The target was an archaeal glutaredoxin-like protein of the YruB family.

Target sequence: MTKEHKVSLYRTRSCIWCHKTAELFKEKGIKFKEVWVDQDHKAAQEMIKKSGQMGVPVIEIDGQIIVGYDVEAFKKLLKFN

Starting minibinder sequence: QFLSERVIRKALKKYEKIKGRIRPDRQYFIEVYDDGYVYFFFFYLDENGNVVLARVTREKVEKQN

Backbone model:
Amino acid sequence: MTKEHKVSLYRTRSCIWCHKTAELFKEKGIKFKEVWVDQDHKAAQEMIKKSGQMGVPVIEIDGQIIVGYDVEAFKKLLKFN
Amino acid sequence: QFLSERVIRKALKKYEKIKGRIRPDRQYFIEVYDDGYVYFFFFYLDENGNVVLARVTREKVEKQN
């Protein structure tokens, strides 16, 4: 039985893999917040601090950081098939 | 042209520092500070490994409160 998760997706408007992540989450019914790092310099700096690098997508799930489109990590942490 | 040669050169210098770590399944950005502005250069690698500049934006640098 999965609990509701606190999920944030750090992304830009032109990022294809960010779009794929968002679409996967929508398909699986995962509630998530989008953080637009191309519109918010403070958000971009926060992402770099949390993830140690400058690439998107970065996904935060209940405080855990996943860098990149890592479907296996998503499945494991969010408990979907 | 809203980008000066100085800003472009700074961006290229930063890109050179990270180009060996860039992966094709991500989009990256580089920040360049110049004359009270911060510039964001967004880019990715295409199928052939070429750098594609997706977008450049700028914002005024705010003082910390």

All structures and binding effects here were predicted rather than measured, so experiments might show otherwise.

The combined effect of the binder mutations Ile18 to Leu, Phe29 to Leu and Glu59 to Leu on predicted binding was about neutral. In the binder's first strand, Phe29 had nestled against target Val37, Ala44, Met47 and Ile48. Leucine lost that packing but kept the backbone hydrogen bond to target Met54, which helix position 18 also still touched. A gain elsewhere may have masked a cost at position 29. The starting design remained the baseline.

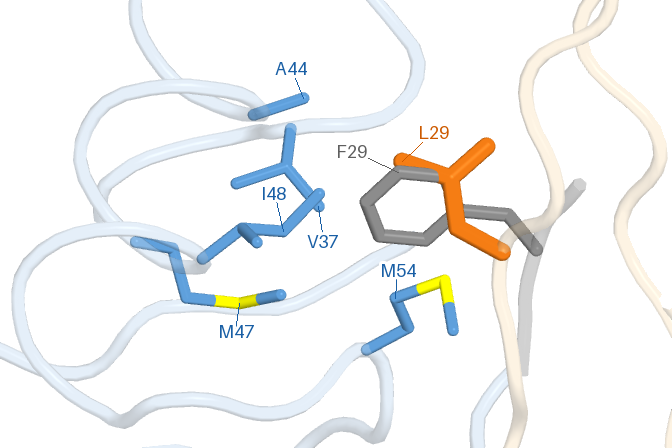
Binder Phe29 to Leu, with the old side chain gray, the new one orange, and target Val37, Ala44, Met47, Ile48 and Met54 blue. Each close-up shows one of several predicted models, with close polar atoms joined by dashes; only those that persist from model to model count as bonds in the text.

When Ile18 to Trp, Arg55 to Gln and Glu59 to His were made, predicted recognition of the target continued essentially unaltered. Tryptophan lay against target Met54 as isoleucine had. In the third strand, Gln55 gave up the salt bridge to target Asp38, while His59 only grazed the surface. The contacts did not explain why the lost bridge carried no net cost, and the baseline stayed.

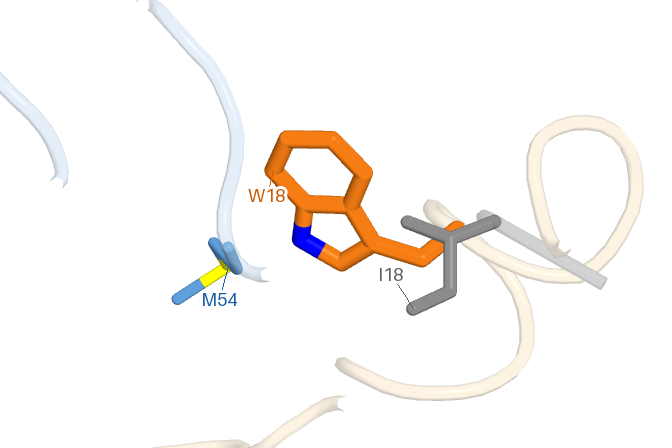
Binder Ile18 to Trp beside target Met54.

Gln27 to Asp, Glu31 to Leu and Thr57 to Ile greatly strengthened predicted binding. In the first strand, Asp27 dropped glutamine's hydrogen bonds to target Thr12 and Ser14, but still touched target Cys15 and paired its backbone with target Val56. Leu31 replaced hydrogen bonds to His41 and Gln45 of the target helix with packing against Gln45, while Ile57 hardly reached the target. Nearby, binder Tyr33 gained a hydrogen bond to target Gln45, and binder Val38 met target His41. The sheet may have settled better against the helix, though no single mutation could be credited. This mutant became the baseline.

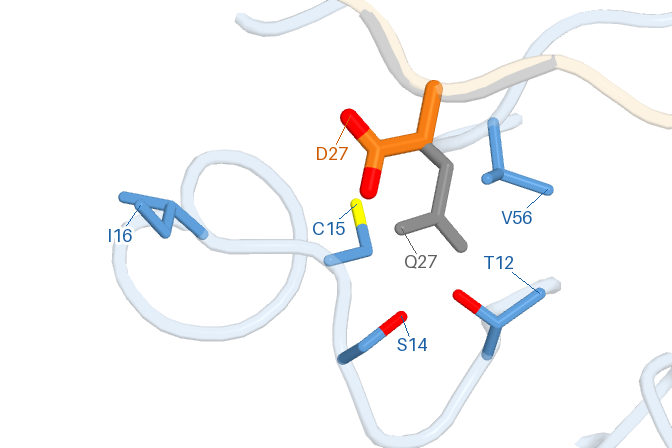
Binder Gln27 to Asp near target Thr12, Ser14, Cys15 and Val56.

For the binder carrying Phe29 to Val, modelled association was disfavored relative to the baseline. The backbone bond to target Met54 survived, but the short side chain no longer reached target Val37, Ala44, Met47 or Ile48, and binder Arg55 lost its salt bridge. This lone mutation suggested that filling the hydrophobic pocket mattered beyond backbone pairing.

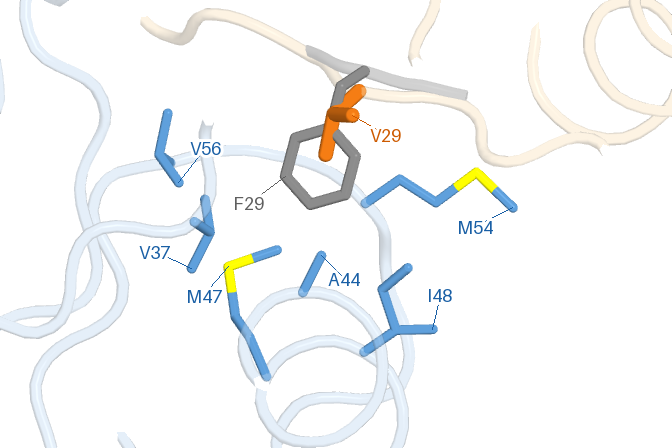
Binder Phe29 to Val with target Val37, Ala44, Met47 and Ile48.

The effect of Tyr28 to Arg, Phe29 to Tyr and Glu59 to Leu on predicted binding was strongly negative. Tyr28 had rested on target Met54 and Gly55, and Glu59 on target Gln39. The mutant could not be placed reliably, so its contacts were unknown. Burying a tyrosine hydroxyl in the nonpolar pocket was one plausible cost.

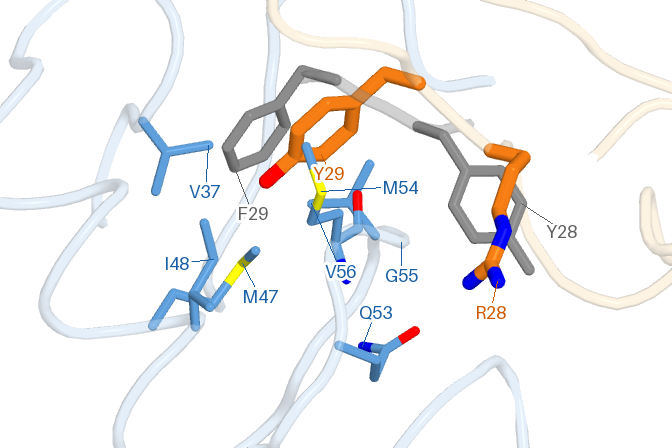
Binder Phe29 to Tyr and Tyr28 to Arg near target Val37, Met47, Ile48, Met54 and Gly55.

With Phe29 to Trp, Arg55 to Asn and Ile57 to Tyr, predicted recognition deteriorated sharply. No dependable bound arrangement emerged. Tryptophan may have been too large for the pocket, and short, neutral asparagine could not reproduce arginine's salt bridge to target Asp38.

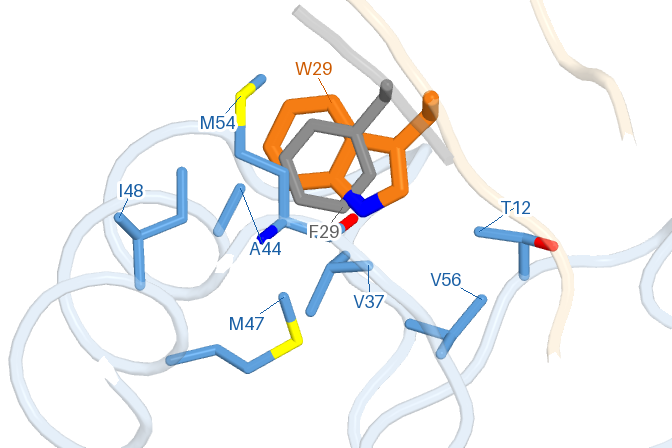
Binder Phe29 to Trp among target Val37, Ala44, Met47 and Ile48.

Tyr28 to His, Tyr33 to Phe and Phe42 to Tyr greatly weakened predicted binding and left the binder's position uncertain. The swaps looked conservative, but each altered an interface residue. Tyr28 had touched target Met54 and Gly55, Tyr33 had hydrogen bonded to target His41 and Gln45, and second-strand Phe42 had leaned on target Asp38. Removing the Tyr33 hydroxyl possibly contributed.

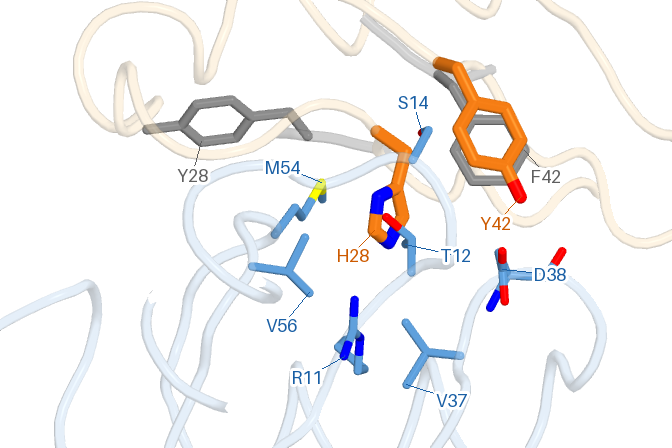
Binder Tyr28 to His and Phe42 to Tyr, laid onto the baseline's pose, with target Thr12, Asp38 and Met54.

With Asp27 to Glu alone, computed association was less favorable than the baseline's. The longer side chain gained hydrogen bonds to target Thr12, Ser14 and the Cys15 backbone, while binder Tyr33 lost its bond to target His41. Since the charge was unchanged, the extra length was the likely problem. New hydrogen bonds need not repay the cost of stripping water from a flexible side chain and holding it still.

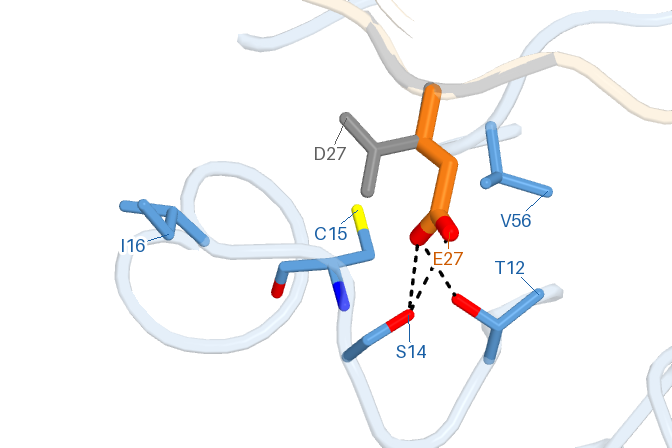
Binder Asp27 to Glu beside target Thr12, Ser14 and Cys15.

The predicted effect of Asp27 to Gln, Ile30 to Leu and Leu31 to Met was negative. Gln27 recovered its bonds to target Thr12 and Ser14, and binder Tyr33 again lost its bond to target His41. Leu30 gave up a faint contact with target Met54, while Met31 stayed against target Gln45. The result fit a preference for a compact residue at position 27 without isolating it.

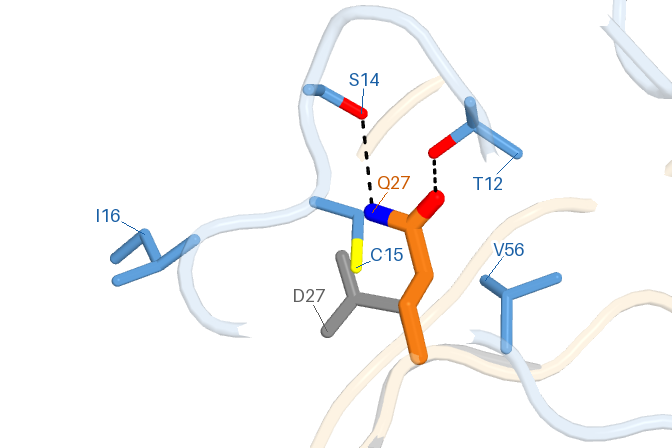
Binder Asp27 to Gln with target Thr12, Ser14, Cys15 and Val56.

Once Glu59 to Leu was made by itself, predicted recognition improved. Both side chains lay against target Gln39, but binder Tyr33 now also packed against target His41. Leucine may have helped by removing a negative charge near the acidic target residues Asp38 and Asp40. The mutation joined the baseline, showing a benefit that had not been apparent in earlier combinations.

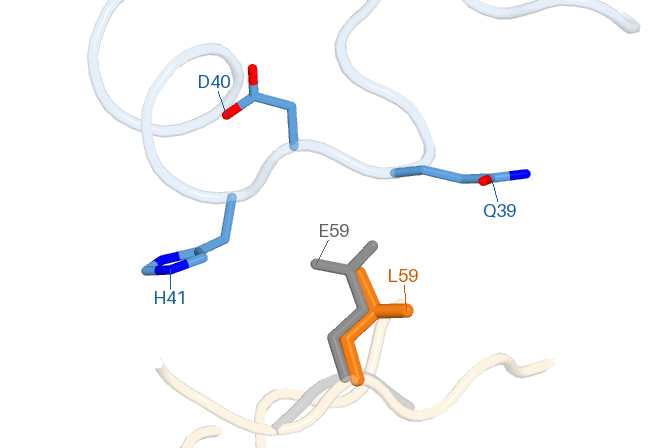
Binder Glu59 to Leu near target Gln39, Asp40 and His41.

Arg26 to Tyr, Leu59 to Phe and Glu62 to Gln severely weakened modelled binding. Loop residue Arg26 had touched target Val67 and Leu59 had touched target Gln39, whereas Glu62 had no lasting partner. Rigid aromatic rings may have fitted poorly, but without a trustworthy complex the cause stayed open.

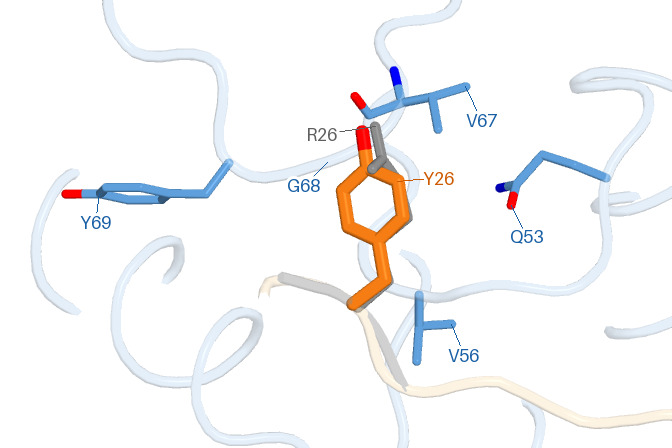
Binder Arg26 to Tyr near target Val56, Val67 and Gly68.

For the mutant carrying Asp27 to Glu, Phe40 to Leu and Ile57 to Val, predicted association was heavily disfavored. Glu27, already unfavorable alone, again reached target Thr12 and Ser14. Second-strand Phe40 had spanned target Asp38, His41 and Ala44, whereas leucine merely brushed target Val37 and Asp38. With position 57 still peripheral, losing the ring probably added to the cost of glutamate.

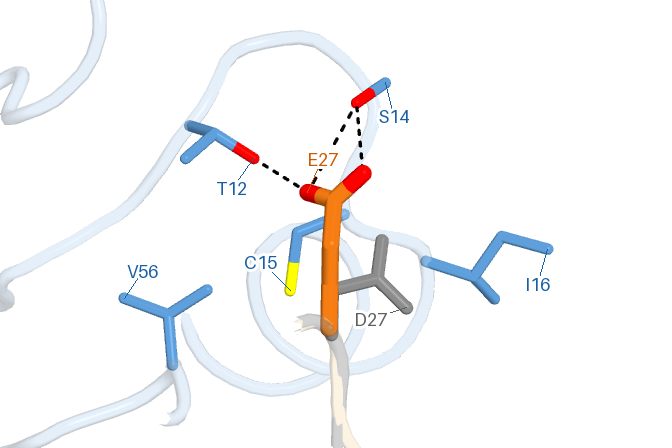
Binder Asp27 to Glu alongside target Thr12, Ser14, Cys15 and Val56.

The effect of Leu31 to Gln, Tyr33 to Phe and Leu59 to Glu on computed binding was strongly negative. Phe33 kept its ring against target His41 but, lacking a hydroxyl, lost the hydrogen bonds to target His41 and Gln45. Glu59 reversed a favorable mutation and loosened the contact with target Gln39. Position 31 touched the target helix only lightly before and after, so its share was unclear.

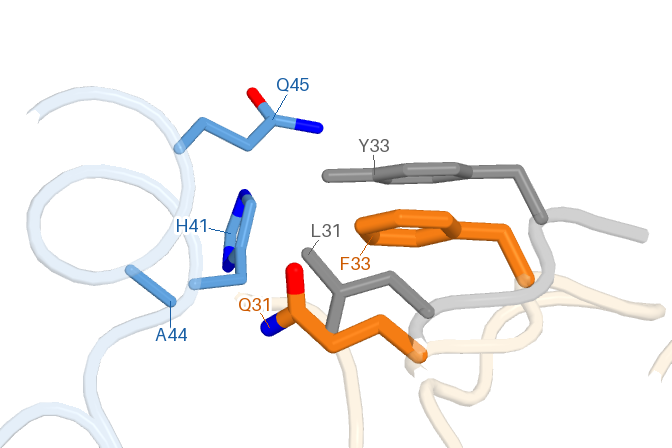
Binder Tyr33 to Phe and Leu31 to Gln facing target His41, Ala44 and Gln45.

When Pro24 to Gln was made, predicted recognition deteriorated. Either residue only skimmed target Trp17, so the contacts offered no explanation. Proline restricts backbone motion and may have held this binder loop in a useful shape.

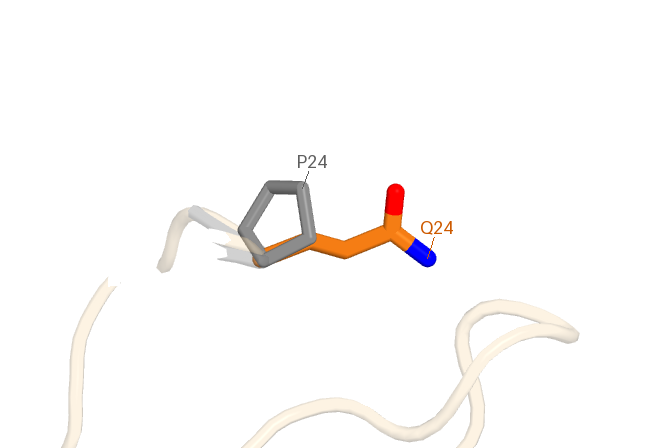
Binder Pro24 to Gln, with no target residue close enough to be drawn.

Arg26 to Ile, Ile57 to Asp and Val61 to Thr strengthened predicted binding. Arginine had packed only against target Val67, while isoleucine also covered target Gly55 and Val56, a patch suited to a branched nonpolar side chain. Asp57 made no persistent contact, and Thr61 stayed marginal. Target Met54 now met binder Ile18 and Ile30 instead of Tyr28. Ile26 seemed the likeliest contributor, though it was not tested alone, and all three mutations entered the baseline.

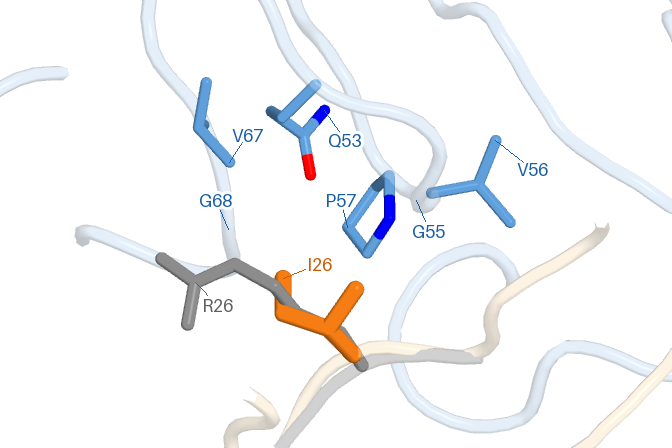
Binder Arg26 to Ile beside target Gly55, Val56 and Val67.

With Phe40 to Met, Arg55 to Lys and Thr61 to Trp, modelled association fell below the baseline's. Met40 still touched target Asp38 but lost target His41 and Ala44. Lys55 preserved the positive charge yet kept neither the salt bridge to target Asp38 nor the hydrogen bond to target Ser14, perhaps for want of arginine's reach and forked tip. New packing of Trp61 against target His41 did not compensate.

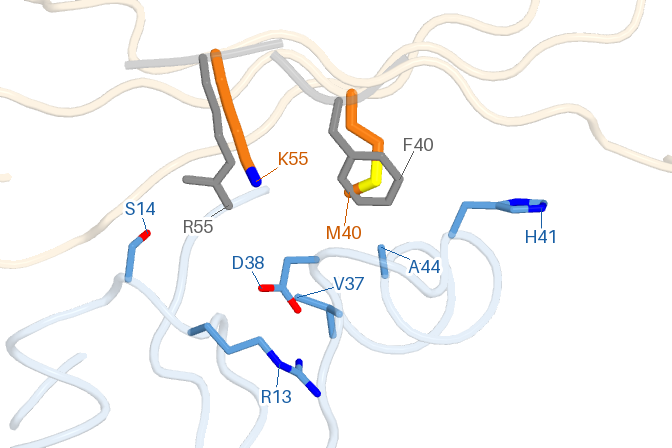
Binder Phe40 to Met and Arg55 to Lys with target Ser14, Asp38, His41 and Ala44.

The effect of Gln1 to Asp, Phe40 to Ile and Phe42 to Ile on predicted binding was negative. Position 1 stayed out of the interface, Ile40 retained only target Asp38, and Ile42 scarcely reached it. Binder Asp57 gained a salt bridge to target Arg13 but also approached the like charge of target Asp38. Broad aromatic faces appeared to cover this surface better than branched side chains.

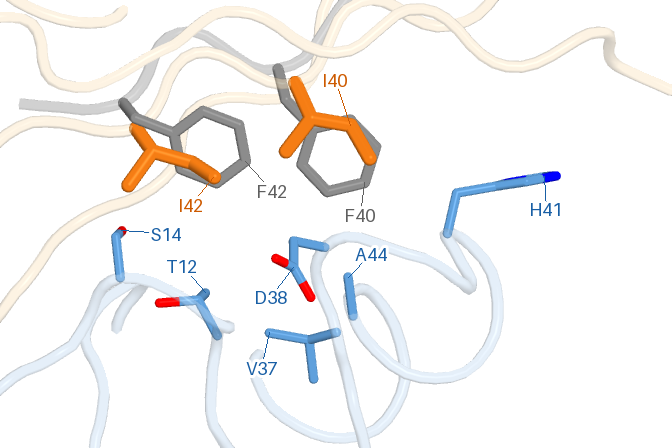
Binder Phe40 to Ile and Phe42 to Ile near target Thr12, Asp38, His41 and Ala44.

After Asp27 to Leu, Phe29 to Leu and Tyr33 to His, predicted recognition worsened. Leu27 added packing against target Val56, and backbone pairing held. Leu29 touched target Val37 and Val56 but lost Ala44, Met47 and Ile48, while His33 lacked tyrosine's hydrogen bonds. A looser hold on the target helix probably outweighed the gains, which included a bond from binder Arg23 to the backbone of target Val67.

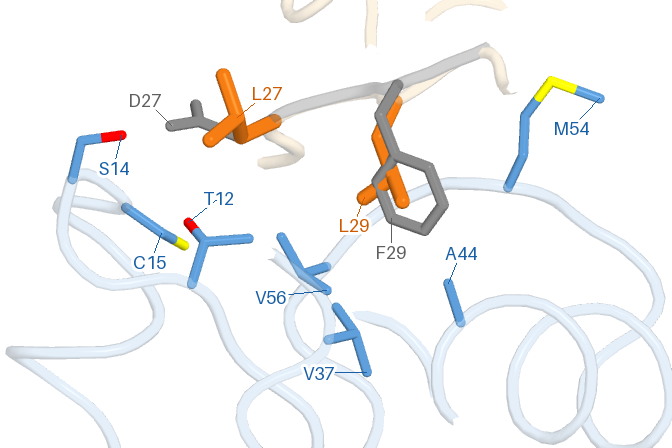
Binder Phe29 to Leu and Asp27 to Leu with target Cys15, Val37, Ala44 and Val56.

Arg23 to Tyr, Leu31 to Ala and Arg55 to Tyr greatly weakened predicted binding, and no credible placement was found. Arg23 had been at the fringe of the interface. Alanine probably fell short of target Gln45, where Leu31 had rested, and Tyr55 lacked the charge to pair with target Asp38, but the contributions could not be separated.

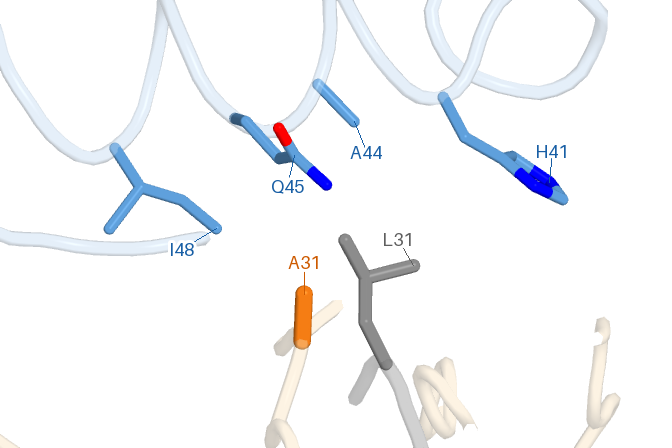
Binder Leu31 to Ala facing target His41, Ala44, Gln45 and Ile48.

The best design overall carried Arg26 to Ile, Gln27 to Asp, Glu31 to Leu, Thr57 to Asp (by way of Ile), Glu59 to Leu and Val61 to Thr. Its predicted binding was far better than the starting design's, and its interface was modelled with confidence.

Final binder sequence: QFLSERVIRKALKKYEKIKGRIRPDIDYFILVYDDGYVYFFFFYLDENGNVVLARVDRLKTEKQN

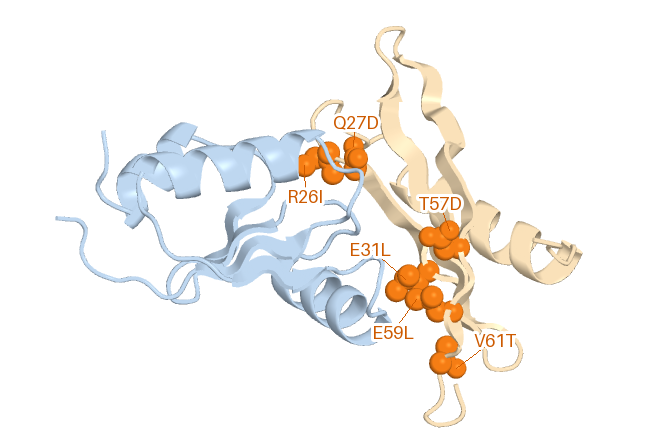
The final complex, with the target pale blue, the binder pale orange, and side chains that differ from the start as orange spheres.

The predictions favored a binder whose first strand paired with the target's backbone, position 27 with target Val56 and position 29 with target Met54. Along that strand they preferred compact Asp27, Phe29 in the hydrophobic pocket, and Tyr33 with its hydroxyl bonded to target His41 and Gln45. Aliphatic side chains suited the surrounding sites: Leu59 against target Gln39 and, on evidence from combined mutations only, Ile26 against target Val56 and Val67 and Leu31 against target Gln45. Combined mutations were likewise the basis for keeping Tyr33, and for surrounding target Asp38 with aromatic Phe40 and Phe42 and charged Arg55. The predictions argued against lengthening position 27 to gain hydrogen bonds, shrinking Phe29 to valine, replacing Pro24 with glutamine or restoring glutamate at 59. Less directly, they also discouraged a larger or more polar ring at 29 and the loss of the rings at 40 and 42.